Client: Which surface of the molybdopterin synthase sulfur carrier subunit does this 93-residue minibinder cover?

The target sequence is: MKISILFFGMATDLVDSSSLEIELPNKITVASFKEFLVAEFPELQKMSSYAVAINESYATDDILIKENDVIAIIPPVSGG

The starting binder is: MSEEEKALMEVLDILGEEIKNNPPLVRELKKDMKKAKKIYRLMSKEDMENLIIMVKDAKGLESEELKVTAFRVALLVLDRIYELVMAKERANQ

Predicted starting complex, target first:
């Protein structure tokens, strides 16, 4: 399963890239994807939190990531 | 106009130039610029800086398809900031 990951802000510095294309063995949830990212890029633990969007929509941890999805790693939003 | 407001407006102008040939995105940007104008004085500096960085990161992408997606993600973040700011304002009234 091929997916694209977009990194923004602090995440770009921690991963040293603004985008990556990766292959996953099978469909996974957002929760499992977050675990995968930390395993691949331990530096991402320096972010206190981040949000995930799939194909330009915020995604909760239970959503399945599928082939050709574009996943965005988004900085936390405080709202003022 | 504050330094932060000038920077935000400049970044939104850059976004407008990058998407000018994509009418649906232009319509979304115009809606989001109205939201930005309502809340720019209430936004935290951190949220504003993150939004600016996201637009610049999107502009730097090589893939036009990913660039468009990244611009839409930046607009999604602006919508989220707006909703949180407005919720705080309502709670304080």
């Amino acid at each position: 399963m091929k997916i694209s990951i977009l990194f923004f802000g602090m995440a770009t510095d921690l991963v040293d890239s603004s985008s990556l294309e990766i292959e996953l063995p099978n469909k996974i949830t957002v929760a499992s994807f977050k675990e995968f990212l930390v395993a691949e890029f331990p530096e991402l633990q320096k972010m206190s939190s981040y949000a995930v969007a799939i194909n330009e929509s915020y995604a909760t941890d239970d959503i399945l990531i599928k082939e050709n999805d574009v996943i965005a790693i988004i900085p936390p939003v405080s709202g003022g | 106009m504050s330094e932060e407001e000038k920077a935000l407006m400049e970044v939104l102008d850059i976004l407008g130039e990058e998407i000018k040939n994509n009418p649906p995105l232009v319509r979304e940007l115009k809606k989001d610029m109205k939201k930005a104008k309502k809340i720019y004085r209430l936004m935290s500096k951190e949220d504003m800086e993150n939004l600016i960085i996201m637009v610049k990161d999107a502009k730097g992408l090589e893939s036009e398809e990913l660039k468009v997606t990244a611009f839409r993600v930046a607009l999604l973040v602006l919508d989220r900031i707006y909703e949180l700011v407005m919720a705080k304002e309502r709670a304080n009234q």

Consultant: It covers a hydrophobic patch on the target's strands, formed by Leu6, Phe8, Val70, Ala72 and Ile74, along with the loop around Glu56 and the tail from Pro75 to Gly80. The binder meets this surface mainly with helices 3 and 4. All structures here come from models, and the binding effects are computed from those interfaces rather than measured. Each step is compared with the working design, the best binder up to that point.

Client: What does Ala70→Ile do in the binder's helix 4?

Consultant: Predicted affinity falls sharply. Ala70 rests against the target's Phe8, and with isoleucine the binder has no reliably modelled placement. A branched side chain may not fit where a methyl group meets the ring. The start remains the working design.

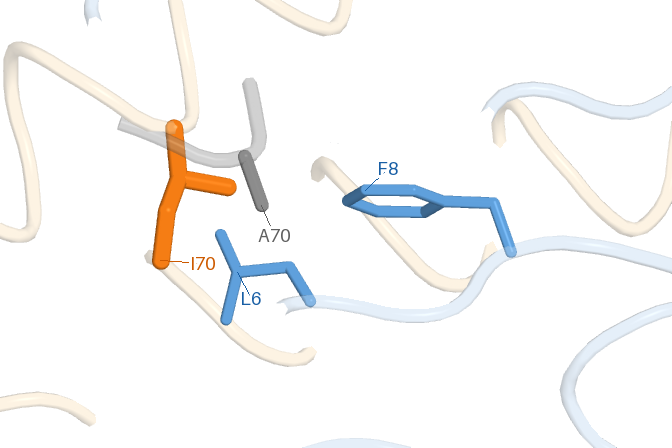
Ala70→Ile near target Leu6 and Phe8, with the old side chain gray, the new one orange and target residues blue. In every panel, a dashed line is a polar contact in that particular model; the discussion ignores those that don't recur across predictions.

Client: What about Leu76→Trp + Val77→Arg + Lys88→Thr, further along that helix?

Consultant: That is a far poorer predicted binder, so it is dropped. Originally, Leu76 touches target Ser57 and Tyr58, the binder's Val77 meets target Ile74, and Lys88 hydrogen-bonds to the backbone of target Gly80. The variant yields no dependable arrangement. Burying a charge on the hydrophobic patch could be costly, but the swaps cannot be judged separately.

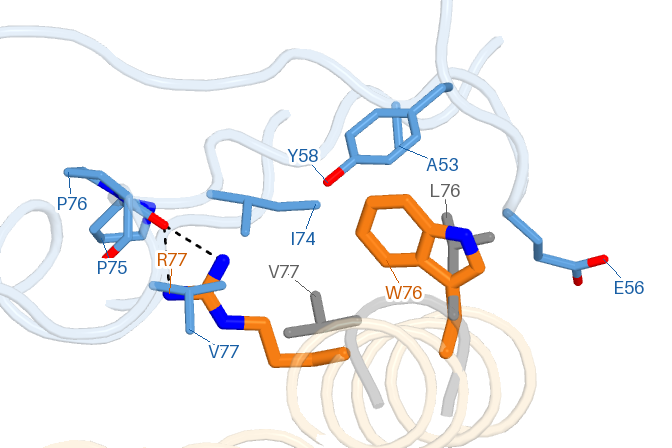
Leu76→Trp and Val77→Arg, with target residues including Glu56, Tyr58 and Ile74.

Client: And Leu76→Val alone?

Consultant: Computed binding holds level. The shorter valine touches target Glu56 and Tyr58 instead of Ser57 and Tyr58. Elsewhere, contacts with target Leu6 and Val70 and a hydrogen bond to target Glu56 lapse without evident cost. Leucine stays.

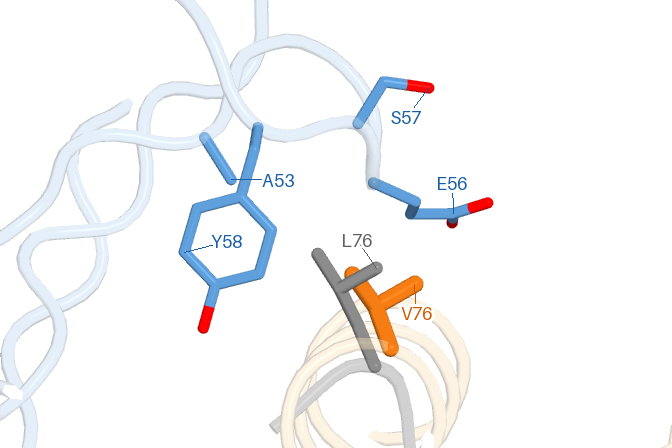
Leu76→Val beside target Ala53, Glu56, Ser57 and Tyr58.

Client: How does Thr69→Arg fare, also in helix 4?

Consultant: Predicted affinity rises. Threonine touches target Leu6, Glu56 and Val70 and hydrogen-bonds to that glutamate. Arginine gives up Leu6 but keeps the other two, forming a salt bridge with Glu56 and a hydrogen bond to target Asn55. Its reach and positive charge seem to suit this acidic loop, even though the binder's Leu61 and Leu66 lose some packing. Arg69 enters the working design.

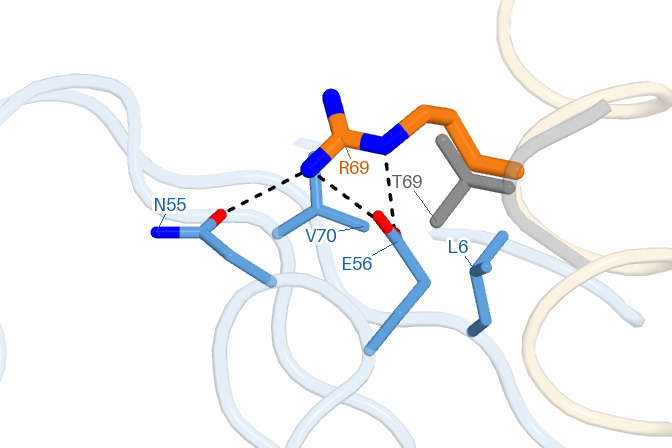
Thr69→Arg beside target Leu6, Asn55, Glu56 and Val70.

Client: What comes of Leu61→Ile, in the loop between helices 3 and 4?

Consultant: The two are about equal by the score. Leucine lies against target Ser18, whereas isoleucine only grazes target Leu6 and Ser18. Close packing here apparently matters little, and the working design keeps leucine.

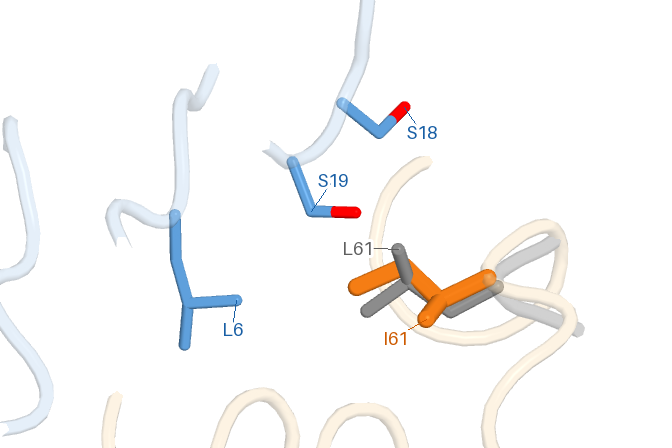
Leu61→Ile near target Leu6, Ser18 and Ser19.

Client: What does Ala70→Ile do with Arg69 present?

Consultant: Computed binding goes down steeply again. Alanine's fit against target Phe8 gives way to a complex that cannot be modelled with confidence. The same result in both backgrounds supports the idea of a cramped site, and alanine stays.

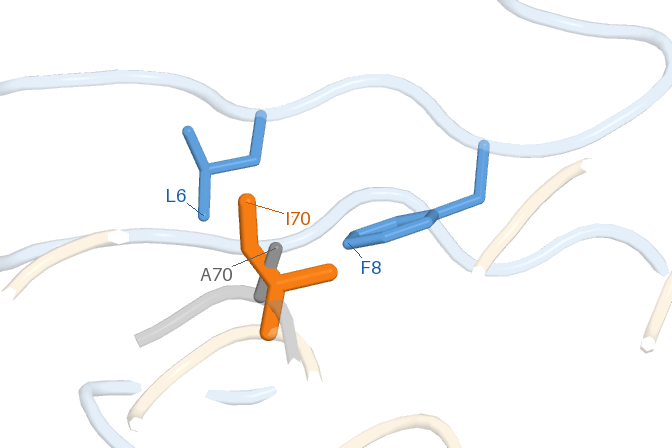
Ala70→Ile beside target Leu6 and Phe8.

Client: How about Ser44→Gln + Val77→Ile + Val85→Ser?

Consultant: The combination is far inferior by the score and is set aside. In the loop before helix 3, glutamine loses serine's hydrogen bond to target Ser78. In helix 4, Ile77 still meets target Ile74, but Ser85 only brushes target Gly79, where valine sits snugly. Helix 3 also sheds packing against target Ile74, Pro75 and Ser78. A looser hold on the tail is a plausible cause, though no single swap can be blamed.

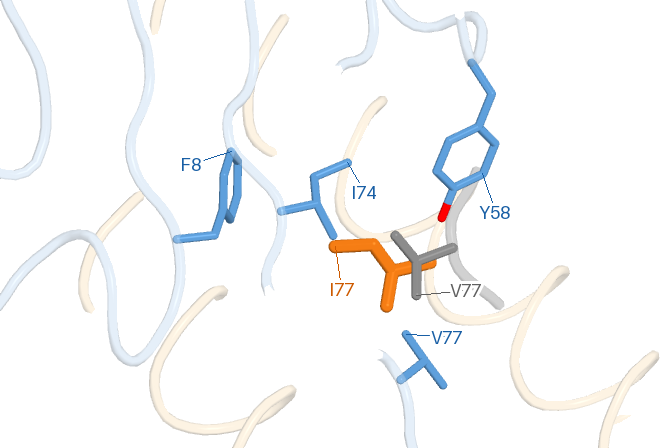
The binder's Val77→Ile among target Phe8, Tyr58, Ile74 and Val77.

Client: And Ser44→Asn + Asp47→Leu + Asn50→Val, around the start of helix 3?

Consultant: Predicted affinity decreases. Asp47 hydrogen-bonds to the side chain of target Ser78 and the backbone of Ser78 and Gly79, while leucine merely leans on target Val77. Asn44 makes no lasting contact, and Val50 has only a glancing touch where asparagine meets target Pro75. Hydrocarbon side chains probably cannot replace the tail's polar partners. None of these swaps is kept.

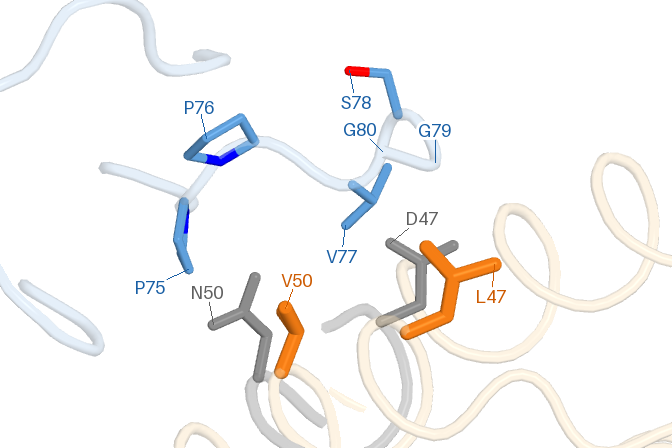
Asp47→Leu and Asn50→Val along the target's Pro75 to Gly80.

Client: What happens with Ile53→Thr in helix 3?

Consultant: Predicted affinity is essentially unchanged. Either residue only skims target Gly9, which may be why a more polar side chain is tolerated. The binder's Lys88 gains a hydrogen bond to the backbone of target Ser78 without clear benefit, and Ile53 remains.

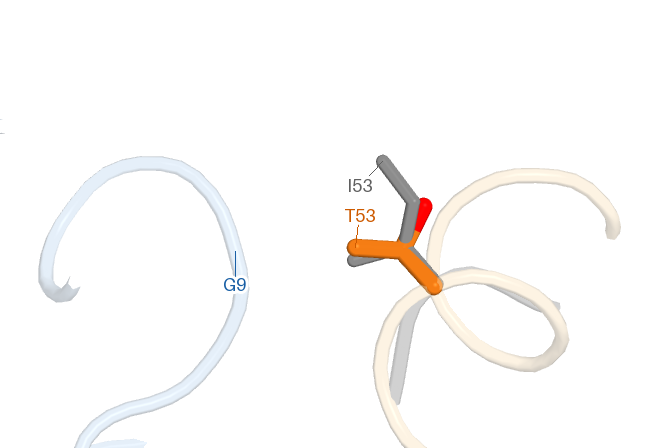
Ile53→Thr near target Gly9.

Client: What about Asp47→Pro + Leu66→Phe + Ile81→Lys?

Consultant: This step gives a much poorer predicted binder and is not carried forward. Proline loses aspartate's hydrogen bonds to the target's tail, and Ser44 loses its own. In helix 4, Lys81 scarcely reaches target Val77, which isoleucine packs against, while Phe66 keeps target Leu6 and adds Ser4. The losses along the tail likely outweigh that addition.

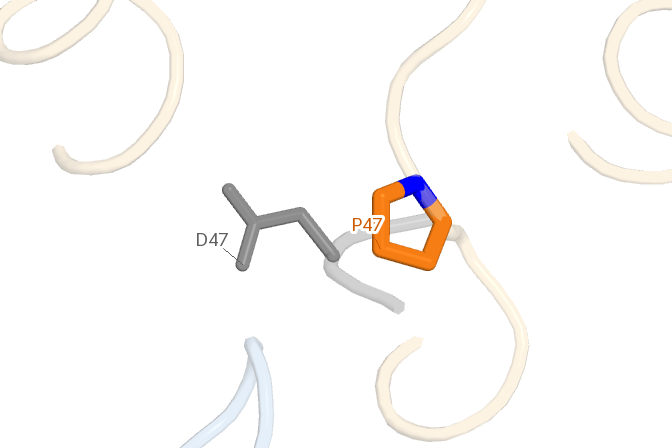
Asp47→Pro, with the old binder laid onto the new pose and no target residue close enough to draw.

Client: And Asn50→Glu + Gly60→Ser + Arg80→Gln?

Consultant: Computed binding hardly moves, so the working design stands. Glu50 keeps the contact with target Pro75, and Ser60, ending helix 3, brushes target Ser18 where glycine has no steady partner. In helix 4, Gln80 retains target Tyr58 but releases target Val77. The binder's Ser44 also loses its hydrogen bond, which suggests that bond is dispensable here.

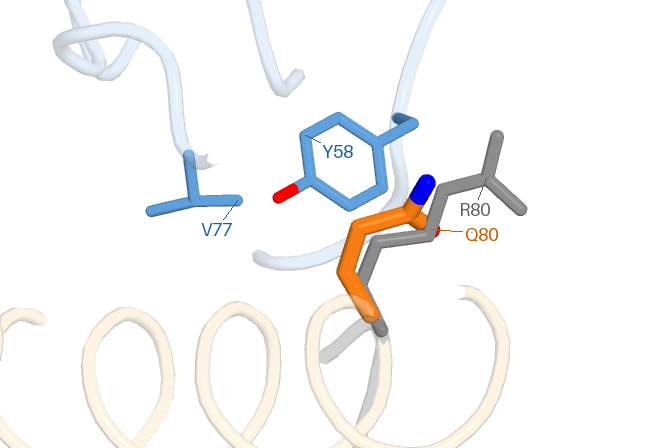
Arg80→Gln beside target Tyr58 and Val77.

Client: How does Leu76→Ile compare?

Consultant: It is roughly tied by the score. Isoleucine covers target Glu56, Ser57 and Tyr58 just as leucine does, so the position of the branch seems unimportant. Leucine is retained.

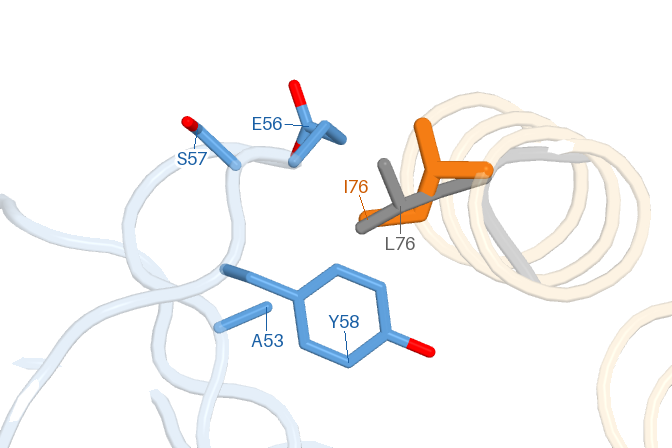
Leu76→Ile with target Ala53, Glu56, Ser57 and Tyr58.

Client: What is the result of Ser44→Asn + Ala70→Trp + Arg80→Gln?

Consultant: Predicted affinity falls a long way, and all three are discarded. Asn44 keeps the hydrogen bond to target Ser78 and adds contact with Gly80, while Gln80 still meets target Tyr58 and Val77. Trp70 spreads beyond target Phe8 onto Leu6, Phe7 and Ser18, yet helix 3 loses packing against target Ile74, Pro75 and Ser78. The large ring may wedge the binder out of position, which would agree with the isoleucine results, although this step does not isolate it.

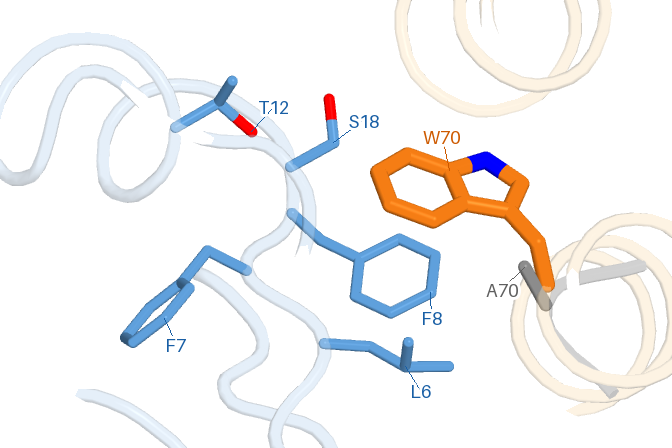
Ala70→Trp among target Leu6, Phe7, Phe8, Thr12 and Ser18.

Client: And Leu76→Ala?

Consultant: There is no real change in predicted affinity. Alanine gives up leucine's packing along target Glu56 to Tyr58, keeping only faint contact, while the binder's Val73 picks up target Glu56. With valine and isoleucine also tolerated, bulk here appears to add little. Leu76 stays.

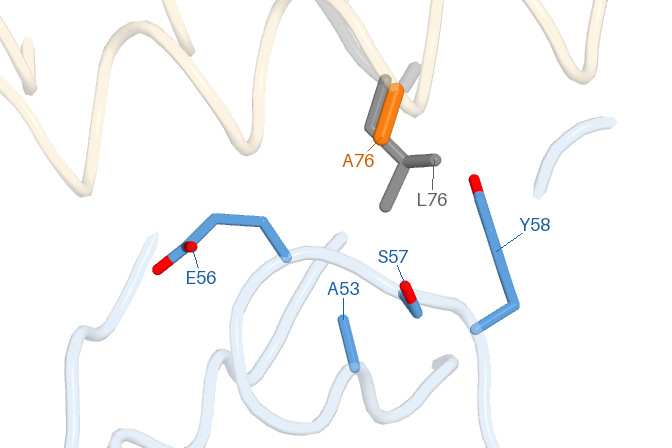
Leu76→Ala near target Ala53, Glu56, Ser57 and Tyr58.

Client: What do Arg69→Met + Arg72→Tyr + Leu76→Glu do on helix 4?

Consultant: Computed binding goes down heavily. Methionine still touches target Asn55, Glu56 and Val70, but without arginine's hydrogen bond or salt bridge. Tyr72 keeps the contact with target Glu56, and Glu76 retains only target Tyr58. Removing two positive charges and adding a negative one probably makes this face a poor match for the acidic loop. The working design is unchanged.

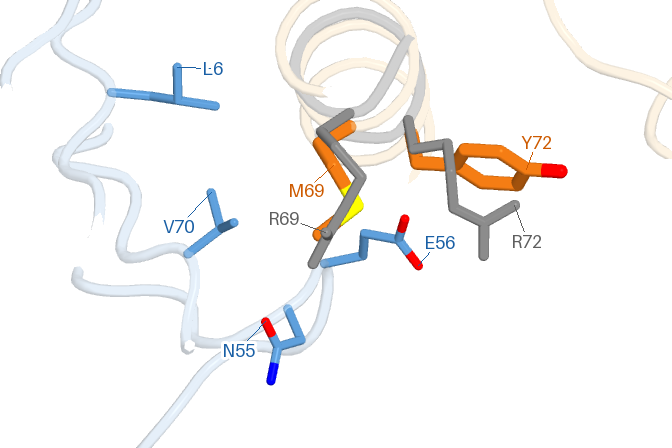
Arg69→Met and Arg72→Tyr beside target Leu6, Asn55, Glu56 and Val70.

Client: How about Ser44→Lys + Arg69→Ala + Ile81→Met?

Consultant: That variant is inferior by the score and is left behind. Lys44 trades the hydrogen bond to target Ser78 for contact with Gly80, and Met81 meets target Val77 as isoleucine does. Ala69 hardly reaches target Leu6 and Glu56. Losing arginine's polar interactions is a likely contributor, given the result of Thr69→Arg alone.

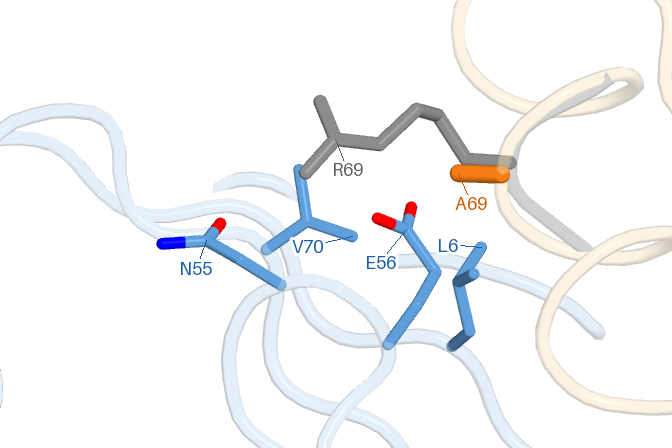
Arg69→Ala near target Leu6, Asn55, Glu56 and Val70.

Client: And Asp32→Ser + Tyr40→Ile + Leu61→Ile?

Consultant: Predicted affinity increases, and all three join the working design. Positions 32 and 40 lie in helix 2 and have no persistent target contact before or after, while Ile61 rests on target Ser18 as leucine does. The contacts do not explain the gain. Leu61→Ile alone is neutral, so the helix 2 swaps or the combination may act indirectly.

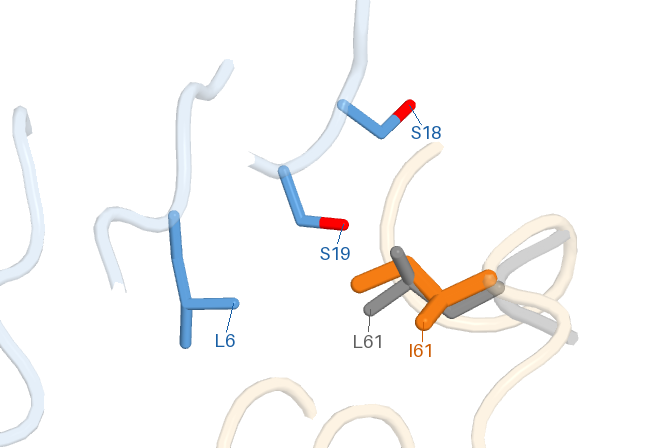
Leu61→Ile beside target Leu6, Ser18 and Ser19.

Client: What does Asp57→Pro do in helix 3?

Consultant: It makes a far poorer predicted binder. Aspartate hydrogen-bonds to target Thr12 and the backbone of Gly9, whereas proline holds nothing steadily. Contacts along the target's tail rearrange, and the binder's Arg72 leaves target Glu56. Proline lacks the amide hydrogen a helix uses, so distortion may compound the lost bonds. Asp57 stays.

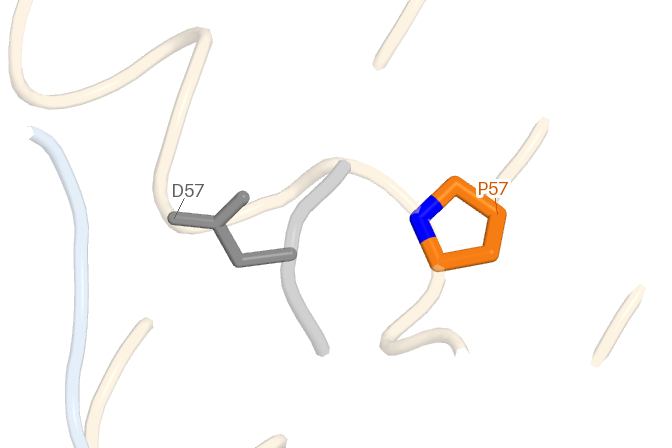
Asp57→Pro, with the old binder superimposed on the new pose and no target residue near enough to show.

Client: What about Met54→Ser + Arg69→Lys + Lys88→Thr?

Consultant: Computed binding goes down, so these are not adopted. From helix 3, Met54 spans target Phe8, Ile74 and Pro75. Serine keeps only Phe8 and hydrogen-bonds to the backbone of target Gly9, which Asp57 releases. Lys69 preserves the salt bridge to target Glu56 but not the bond to Asn55, and Thr88 lets go of target Gly80. Reduced hydrophobic cover and lost polar contacts could both contribute.

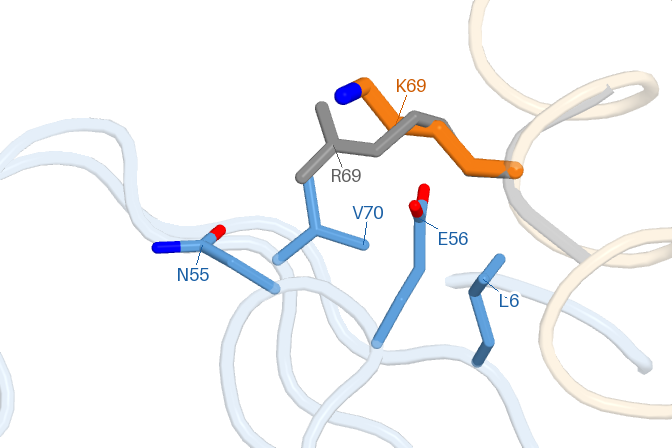
Arg69→Lys with target Leu6, Asn55, Glu56 and Val70.

Client: Which design comes out best overall?

Consultant: The one carrying Asp32→Ser + Tyr40→Ile + Leu61→Ile + Thr69→Arg. It is a far better predicted binder than the start, and its interface is modelled with confidence.

Its sequence is: MSEEEKALMEVLDILGEEIKNNPPLVRELKKSMKKAKKIIRLMSKEDMENLIIMVKDAKGIESEELKVRAFRVALLVLDRIYELVMAKERANQ

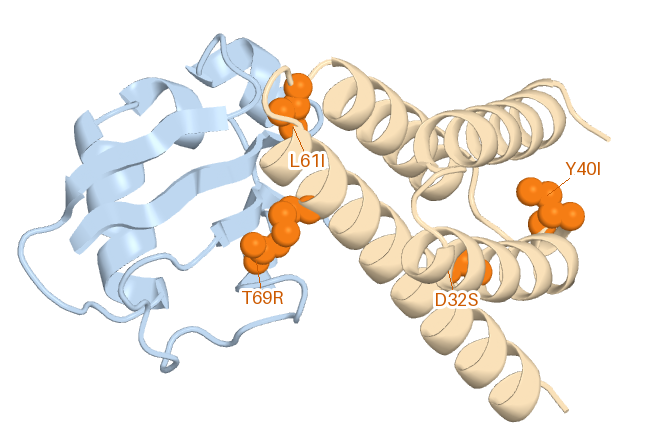
The whole final complex, with the target pale blue, the binder pale orange and side chains that differ from the start as orange spheres.

Client: So what does this target want from a binder?

Consultant: The predictions favor a hydrophobic center, with the binder's Met54, Val73 and Val77 over the patch around target Phe8 and Ile74, and a small alanine at binder position 70. Around that center they favor polar partners: Arg69 for target Asn55 and Glu56, Asp57 for target Gly9 and Thr12, and Asp47 for target Ser78 and Gly79. Single swaps support the choices at 57, 69 and 70, while the others rest on contacts or combined swaps.

Binder position 76 accepts aliphatic side chains from alanine to leucine, and 53 and 61 tolerate the modest changes tried. Ser32 and Ile40 are favored together with Ile61, for reasons the contacts leave open. The predictions argue against bulk at 70, proline in helix 3, a more negative face opposite target Glu56, and combinations that strip hydrogen bonds and packing from much of the target's tail.